The target is a DUF1934 family protein from Halanaerobiaceae: MSRKIELTIKSCQKYPDDGRVEEINSSTEGLIYRKNRLHYLVYNDYSAGLSGVRTTIKIDQACERVLIIRAKPYEYQQTFVNGKKEKGSYQTNYGRIKTAVLTEELKIDLRDKKGSILIDYKLYFNGQYTSRNNLLINWV

The starting binder is a nanobody, numbered sequentially along its chain: QVQLVESGGGLVQPRGSLRLSCAASGFTLSNYISSWYRQAPGKEREMVSTIWFSTGGTNYSDSVKGRFTISRDNAKNTVYLHMNSLKPEDTAVYYCNAANPYINPWGQGTQVTVSS

A model of the two together, with the target as the first chain:
């Protein structure tokens, strides 16, 4: 059984030179459903240059792991586990880029009519720290 | 607003030189993979050059290697394409692209025309 939801997504990036905070916001319609005791959020991503590509957010049963998957042509795959460094990747027009994230805080609130995911993490490319990121996903 | 704006295109003679600029606003280019693409009339858009964020590493298509140089000025939040030894085959609209996990913006393009 699925339910229509309204998602808001706020992504904030802070870069090592301390001078700048970059904020990217979006809102979209989507679906939430439960399958095999996991929660799934599904929506189309209209952020700059993504052209409505389908994105799935999977929350494990224990609410300790979040997986974000974006479909072709702008594939993205990243796991977030509190206190853990996890490899991921994303597709660019140049090619596929391999990443790692160190999740420093993962908070998940699942309620009957709404919910939220907060992920505070460090992003790495080729072993080099790139940015401190805060991702906030809310739905109703 | 997230935006990329190209500039520096124009008409140039064969074997001439030109510098394209791509200025970013709303985000910091040094944390993105930045690329130049071009599209000639009747052709598919093709990669020209790419610059990596962390090390400044670069890649070039075979057709421009040795003639074009990509660079980035982090203080100006701008990526450049330095084009030397220009040929009529380089005539195209040149586009700037940047990408990270969350966004993949494009500029509107700047026309480069190499006369015969």
């Amino acid at each position: 059984m699925s339910r229509k939801i309204e998602l808001t997504i706020k992504s904030c990036q802070k870069y090592p030179d301390d001078g700048r905070v970059e904020e990217i916001n979006s809102s979209t319609e989507g679906l939430i459903y439960r399958k095999n005791r996991l929660h799934y959020l599904v929506y189309n991503d209209y952020s700059a240059g993504l052209s409505g590509v389908r994105t799935t957010i999977k929350i494990d049963q224990a609410c300790e792991r979040v997986l974000i998957i974006r479909a072709k042509p702008y594939e993205y795959q990243q796991t977030f586990v509190n206190g853990k460094k996890e490899k991921g990747s994303y597709q660019t027009n140049y090619g596929r880029i391999k990443t790692a994230v160190l999740t420093e805080e993962l908070k998940i609130d699942l309620r009957d009519k709404k919910g939220s995911i907060l992920i505070d993490y460090k992003l790495y490319f080729n072993g080099q720290y790139t940015s401190r990121n805060n991702l906030l996903i809310n739905w109703v | 607003q997230v935006q990329l704006v190209e500039s520096g295109g124009g008409l140039v003679q064969p074997r001439g030189s030109l510098r394209l600029s791509c200025a970013a606003s709303g985000f910091t280019l040094s944390n993105y993979i930045s690329s130049w693409y071009r599209q000639a009339p009747g052709k598919e858009r093709e990669m020209v050059s790419t610059i990596w964020f962390s090390t400044g590493g670069t890649n070039y298509s075979d057709s421009v290697k040795g003639r074009f140089t990509i660079s980035r000025d982090n203080a100006k939040n701008t990526v450049y394409l330095h084009m030397n030894s220009l040929k009529p085959e380089d005539t195209a609209v040149y586009y700037c692209n940047a990408a990270n996990p969350y966004i993949n913006p494009w500029g509107q393009g700047t026309q480069v025309t190499v006369s015969s």

Nothing here rests on measurement; every structure and every effect on binding is predicted.

## Candidate 1: Tyr102

The first mutation puts phenylalanine in place of Tyr102, a residue in the binder's CDR3 loop that hydrogen-bonds to target Tyr121. For this binder, the change is predicted to be binding-neutral. Phe102 only grazes the target, which suggests that the lost hydroxyl contributes little. The starting sequence remains the working design.

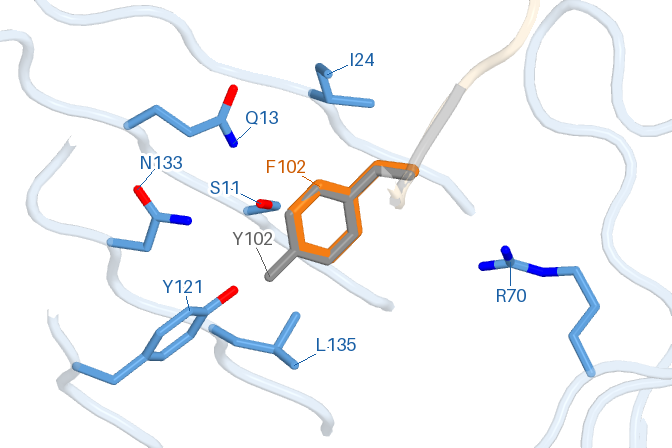
Phenylalanine (orange) in place of Tyr102 (gray), with target residues in blue, including Gln13, Tyr121 and Asn133. Here and below, any dashes link polar atoms that lie close in one sampled model; the description keeps to bonds found in a majority of the models.

## Candidate 2: Phe27 and Pro101

Leucine goes in place of Phe27, which rests against target Glu22 from CDR1. Serine goes in place of Pro101, which touches target Tyr76 and Tyr90 from CDR3 and hydrogen-bonds to Arg70 through its backbone. Owing to this pair, the modelled complex weakens greatly, and neither is kept. No reliable bound structure emerges, so contacts cannot show which mutation matters.

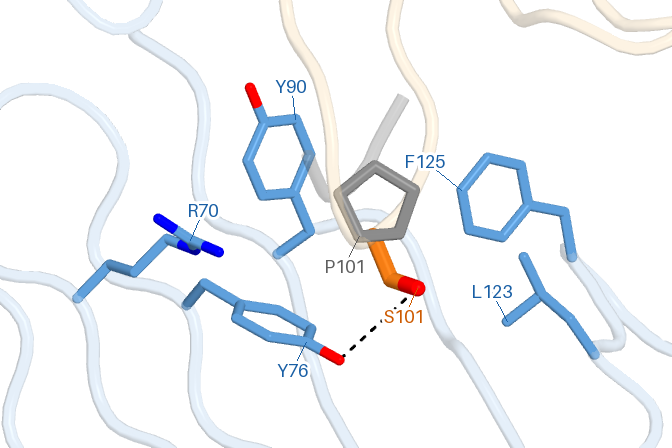
Serine in place of Pro101, with target Arg70, Tyr76 and Tyr90.

## Candidate 3: Asn31

Next comes histidine in place of Asn31, a CDR1 residue lying against target Tyr15 and Thr130. The variant's predicted grip tightens, and His31 joins the working design. It touches target Tyr15 and Arg20 and hydrogen-bonds to Asp18 and Glu22. Histidine probably suits this patch by offering both a flat ring for packing and nitrogens that can donate hydrogen bonds to acids.

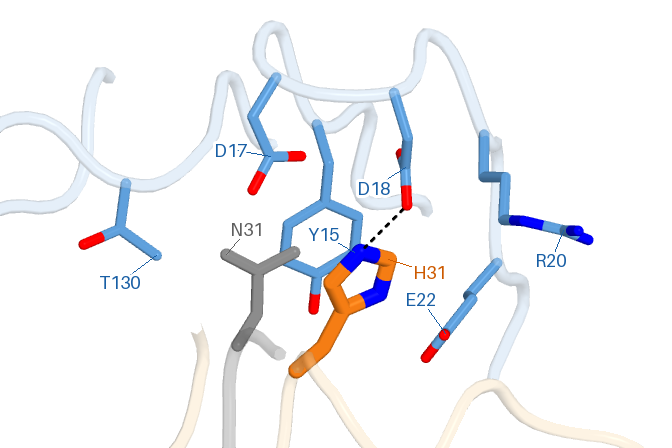
Histidine in place of Asn31, with target Tyr15, Asp18, Arg20 and Glu22.

## Candidate 4: Thr28

Serine goes in place of Thr28 in CDR1, which touches target Arg20 and hydrogen-bonds to Glu22 through both backbone and side chain. Benchmarked against the working design, the variant ranks about equally for predicted binding and is not adopted. Ser28 loses only the side-chain bond, which therefore seems dispensable.

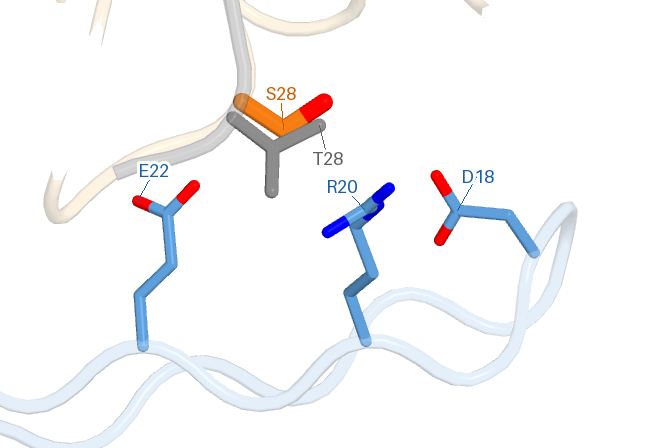
Serine in place of Thr28, with target Arg20 and Glu22.

## Candidate 5: His31 and Trp52

This candidate has glutamine in place of His31, the partner of target Tyr15, Asp18, Arg20 and Glu22, and serine in place of Trp52, which lies against target Tyr94 and Ile97 from CDR2. The combination is predicted to hinder binding severely and is dropped. The binder cannot be placed with confidence; losing both rings plausibly removes useful packing, but their effects cannot be separated.

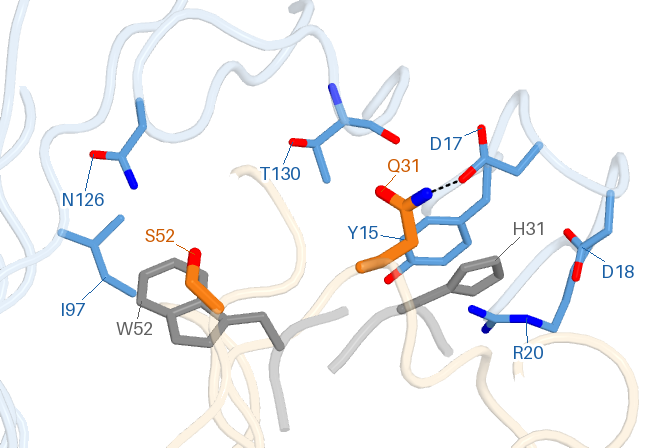
Glutamine in place of His31 and serine in place of Trp52, with target Tyr15, Arg20 and Ile97.

## Candidate 6: Tyr102 and Ile103

Phenylalanine returns in place of Tyr102, which now touches target Gln13 and Ile24 and hydrogen-bonds to Tyr121 and Asn133. Beside it, arginine goes in place of Ile103, which contacts target Ile24 and Ala48. Owing to these mutations, the modelled complex strengthens, and both are carried forward.

Phe102 settles against target Gln13 and Leu123. Arg103 preserves isoleucine's packing while adding a salt bridge to target Glu22 and hydrogen bonds to Gln13 and the Glu23 backbone. Since Phe102 alone appears neutral in candidate 1, arginine is the likelier contributor, with a greasy stem for packing and a charged tip for pairing.

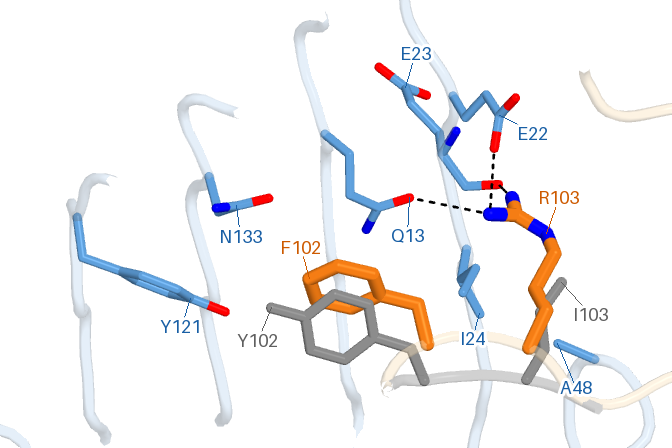
Phenylalanine in place of Tyr102 and arginine in place of Ile103, with target Gln13, Glu22, Glu23 and Ile24.

## Candidate 7: Ala99 and Arg103

In CDR3, leucine goes in place of Ala99, which just brushes target Tyr90, and isoleucine in place of Arg103, the salt-bridge partner of target Glu22. The predicted grip loosens, so the working design stands. Leu99 reaches target Tyr90 and Thr92, but Ile103 lacks arginine's polar bonds, a loss that may outweigh any added packing.

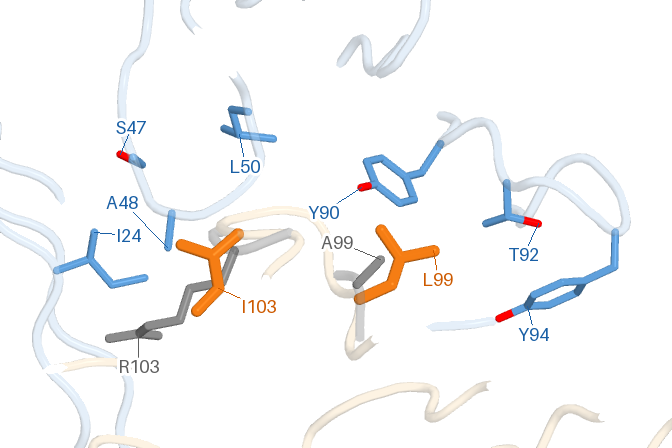
Leucine in place of Ala99 and isoleucine in place of Arg103, with target Ile24, Ala48, Tyr90 and Thr92.

## Candidate 8: Thr28 and Ser54

Glycine goes in place of Thr28, which contacts target Arg20 and Glu22, and leucine in place of Ser54, a CDR2 residue that scarcely reaches target Gln128. Against the working design, this variant ranks higher for predicted binding and replaces it. Gly28 gives up target Arg20 but retains its backbone bond to Glu22, while Leu54 lies against target Phe125 and Gln128. That new hydrophobic contact may explain the gain, though neither mutation is tested alone.

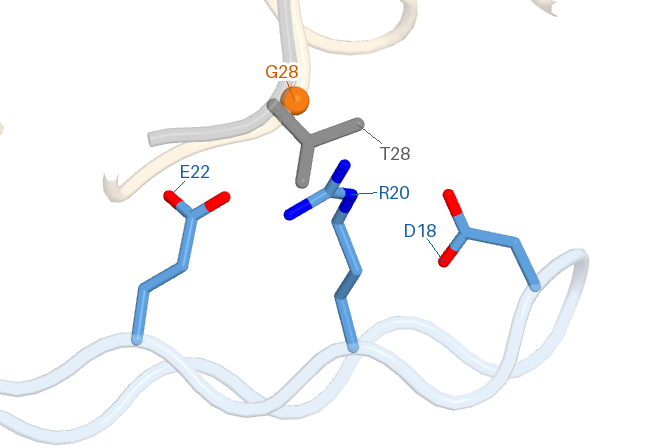
Glycine in place of Thr28, with target Asp18, Arg20 and Glu22.

## Candidate 9: Arg103

Here the only mutation is isoleucine in place of Arg103, which bonds to target Gln13, Glu22 and Glu23. For this binder, the reversal is predicted to hinder binding, so arginine stays. Ile103 still touches target Ile24 and Ala48, pointing to the polar tip as the source of arginine's advantage.

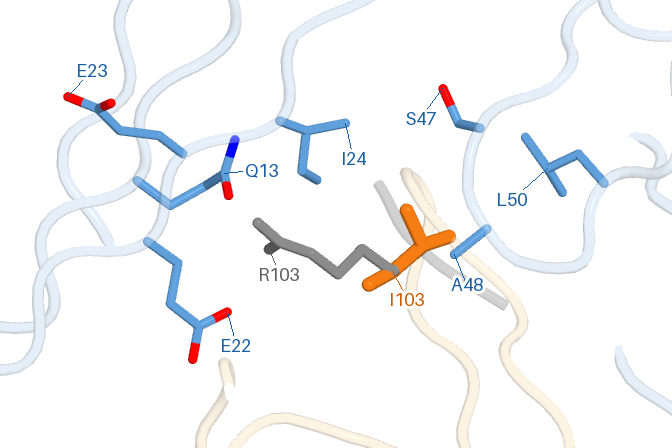
Isoleucine in place of Arg103, with target Gln13, Glu22, Ile24 and Ala48.

## Candidate 10: Tyr32

Glutamate goes in place of Tyr32, a CDR1 residue that hydrogen-bonds to target Glu22. Owing to this mutation, the modelled complex weakens sharply, and tyrosine is retained. Glu32 finds no lasting partner, probably because it is shorter and carries the same charge as target Glu22.

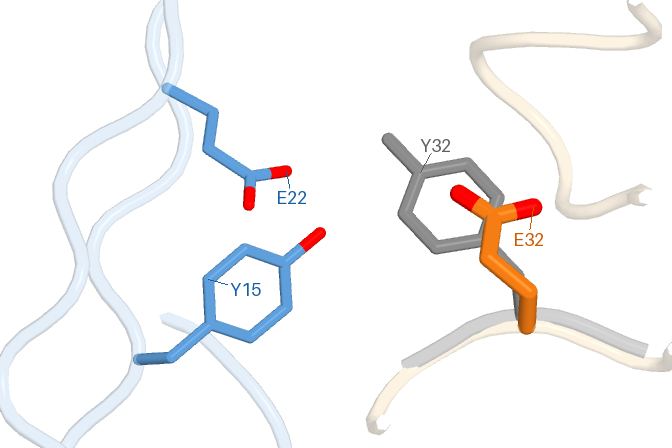
Glutamate in place of Tyr32, with target Tyr15 and Glu22.

## Candidate 11: Tyr32 and Arg103

Asparagine in place of Tyr32 and phenylalanine in place of Arg103 each alter a partner of target Glu22. The predicted grip loosens drastically, and both are discarded. Asn32 makes no stable contact, and Phe103 keeps only the packing against target Ile24 and Ala48. Losing the polar bonds from both positions is the likely cause.

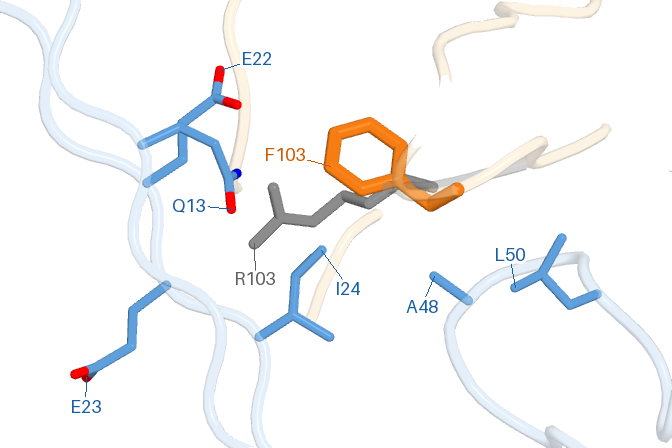
Phenylalanine in place of Arg103, with target Glu22, Ile24 and Ala48.

## Candidate 12: Phe27 and Gly57

Tryptophan goes in place of Phe27, now only skimming target Arg20 and Glu22, and lysine in place of Gly57, which grazes target Tyr94 from CDR2. The variant ranks far below the working design for predicted binding and is set aside. Trp27 leans on target Glu22, Lys57 has no steady partner, and contacts elsewhere with target Thr92, Asn93 and Gln128 are lost. Either larger side chain might disturb its loop, but the contacts do not settle the cause.

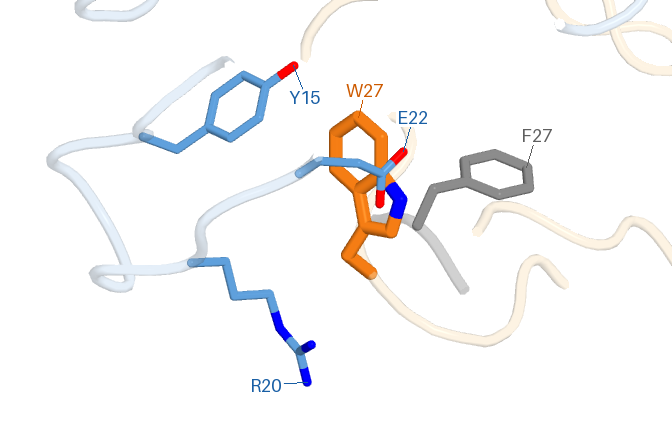
Tryptophan in place of Phe27, with target Tyr15, Arg20 and Glu22.

## Candidate 13: Tyr32 and Asn59

Arginine goes in place of Tyr32, which bonds to target Glu22, and tyrosine in place of Asn59, which touches target Tyr94 from CDR2. Together they are predicted to hinder binding greatly, and neither is kept. Arg32 forms a salt bridge with target Glu22, but Tyr59 makes only glancing contact, binder Gly28 loses its backbone bond, and binder Phe53 and Leu54 leave target Phe125. Whichever mutation is responsible, the salt bridge apparently cannot offset the disruption.

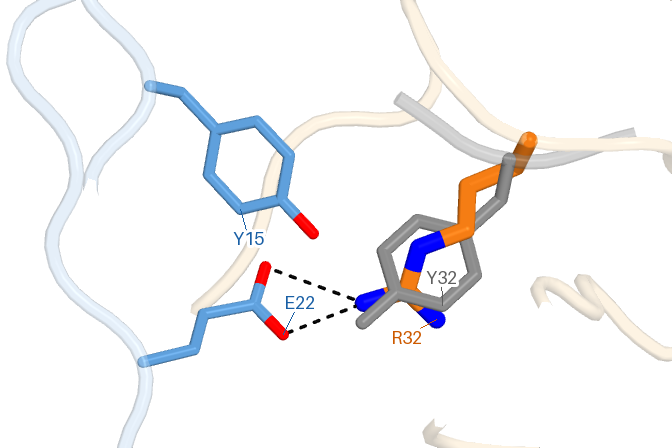
Arginine in place of Tyr32, with target Tyr15 and Glu22.

## Candidate 14: Pro101

Aspartate goes in place of Pro101, which nestles among target Tyr76, Tyr90 and Phe125 with its backbone bonded to Arg70. With this mutation, the modelled complex weakens, so proline stays. Of those partners, Asp101 keeps only Tyr90, adding a hydrogen bond to it. These aromatic surroundings probably favor proline's rigid, nonpolar ring over a polar side chain.

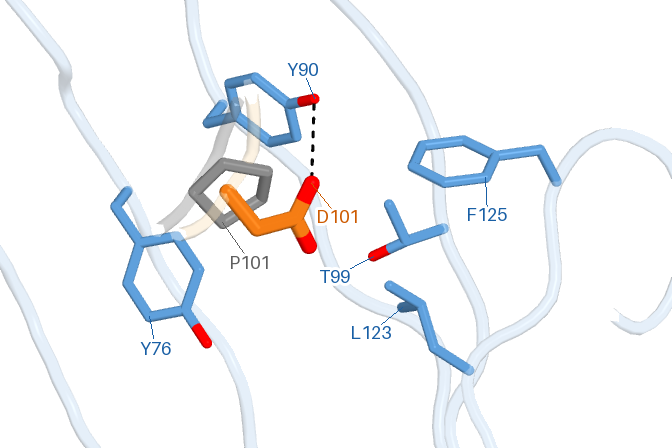
Aspartate in place of Pro101, with target Tyr76, Tyr90 and Phe125.

## Candidate 15: Asn100 and Arg103

In CDR3, methionine goes in place of both Asn100, which hydrogen-bonds to target Tyr15 and Tyr90, and Arg103, which bonds to target Gln13, Glu22 and Glu23. The predicted grip loosens greatly, and the pair is dropped. Met100 touches target Phe125 and Met103 touches target Ile24 and Ala48, but this packing seems a poor substitute for the lost polar bonds.

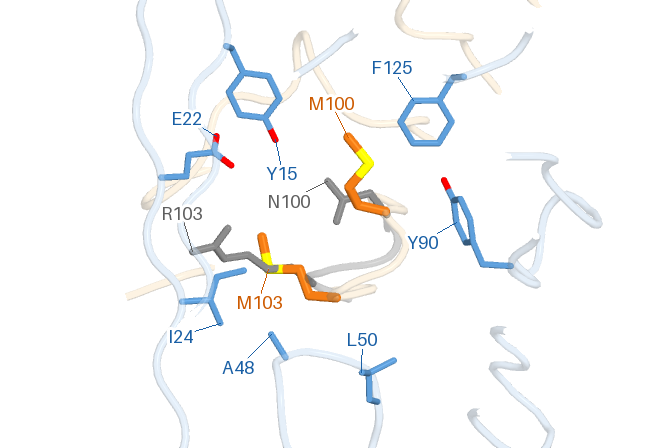
Methionine in place of Asn100 and Arg103, with target Tyr15, Glu22, Ile24 and Phe125.

## The resulting design

Candidate 8 is the best overall, with predicted binding far above the start: QVQLVESGGGLVQPRGSLRLSCAASGFGLSHYISSWYRQAPGKEREMVSTIWFLTGGTNYSDSVKGRFTISRDNAKNTVYLHMNSLKPEDTAVYYCNAANPFRNPWGQGTQVTVSS

It carries the mutations to Gly28, His31, Leu54, Phe102 and Arg103, and its interface is modelled with confidence.

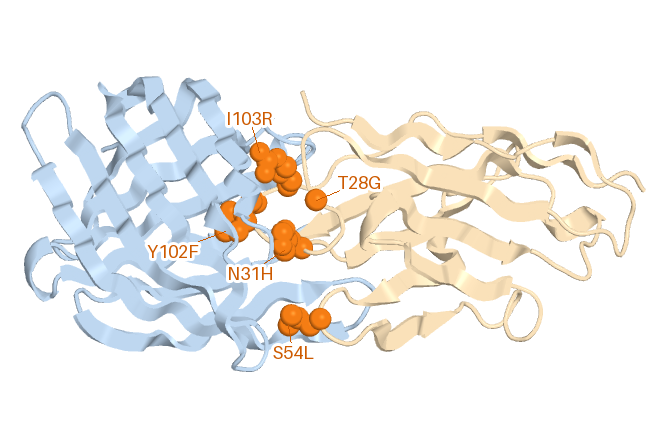
The final complex, with the target pale blue, the binder pale orange and side chains that differ from the start as orange spheres.

The predictions favor a binder that surrounds target Glu22 with polar partners: tyrosine at position 32, the backbone at 28, and arginine at 103, which also packs against target Ile24 and Ala48. Nearby, they prefer histidine to asparagine at 31; in the final model it lies against target Tyr15 and Arg20 and hydrogen-bonds to Asp17.

Against the target's aromatic surface of Tyr76, Tyr90, Tyr94 and Phe125, they favor nonpolar side chains: binder Pro101 and probably Trp52 and Leu54, although those two are tested only in pairs. Paired mutations likewise give tentative reason to preserve binder Phe27, Gly57, Asn59 and Asn100, while position 102 accepts either tyrosine or phenylalanine. The models argue against acidic residues at binder positions 32 and 101, and against trading the polar bonds of Arg103 for packing alone.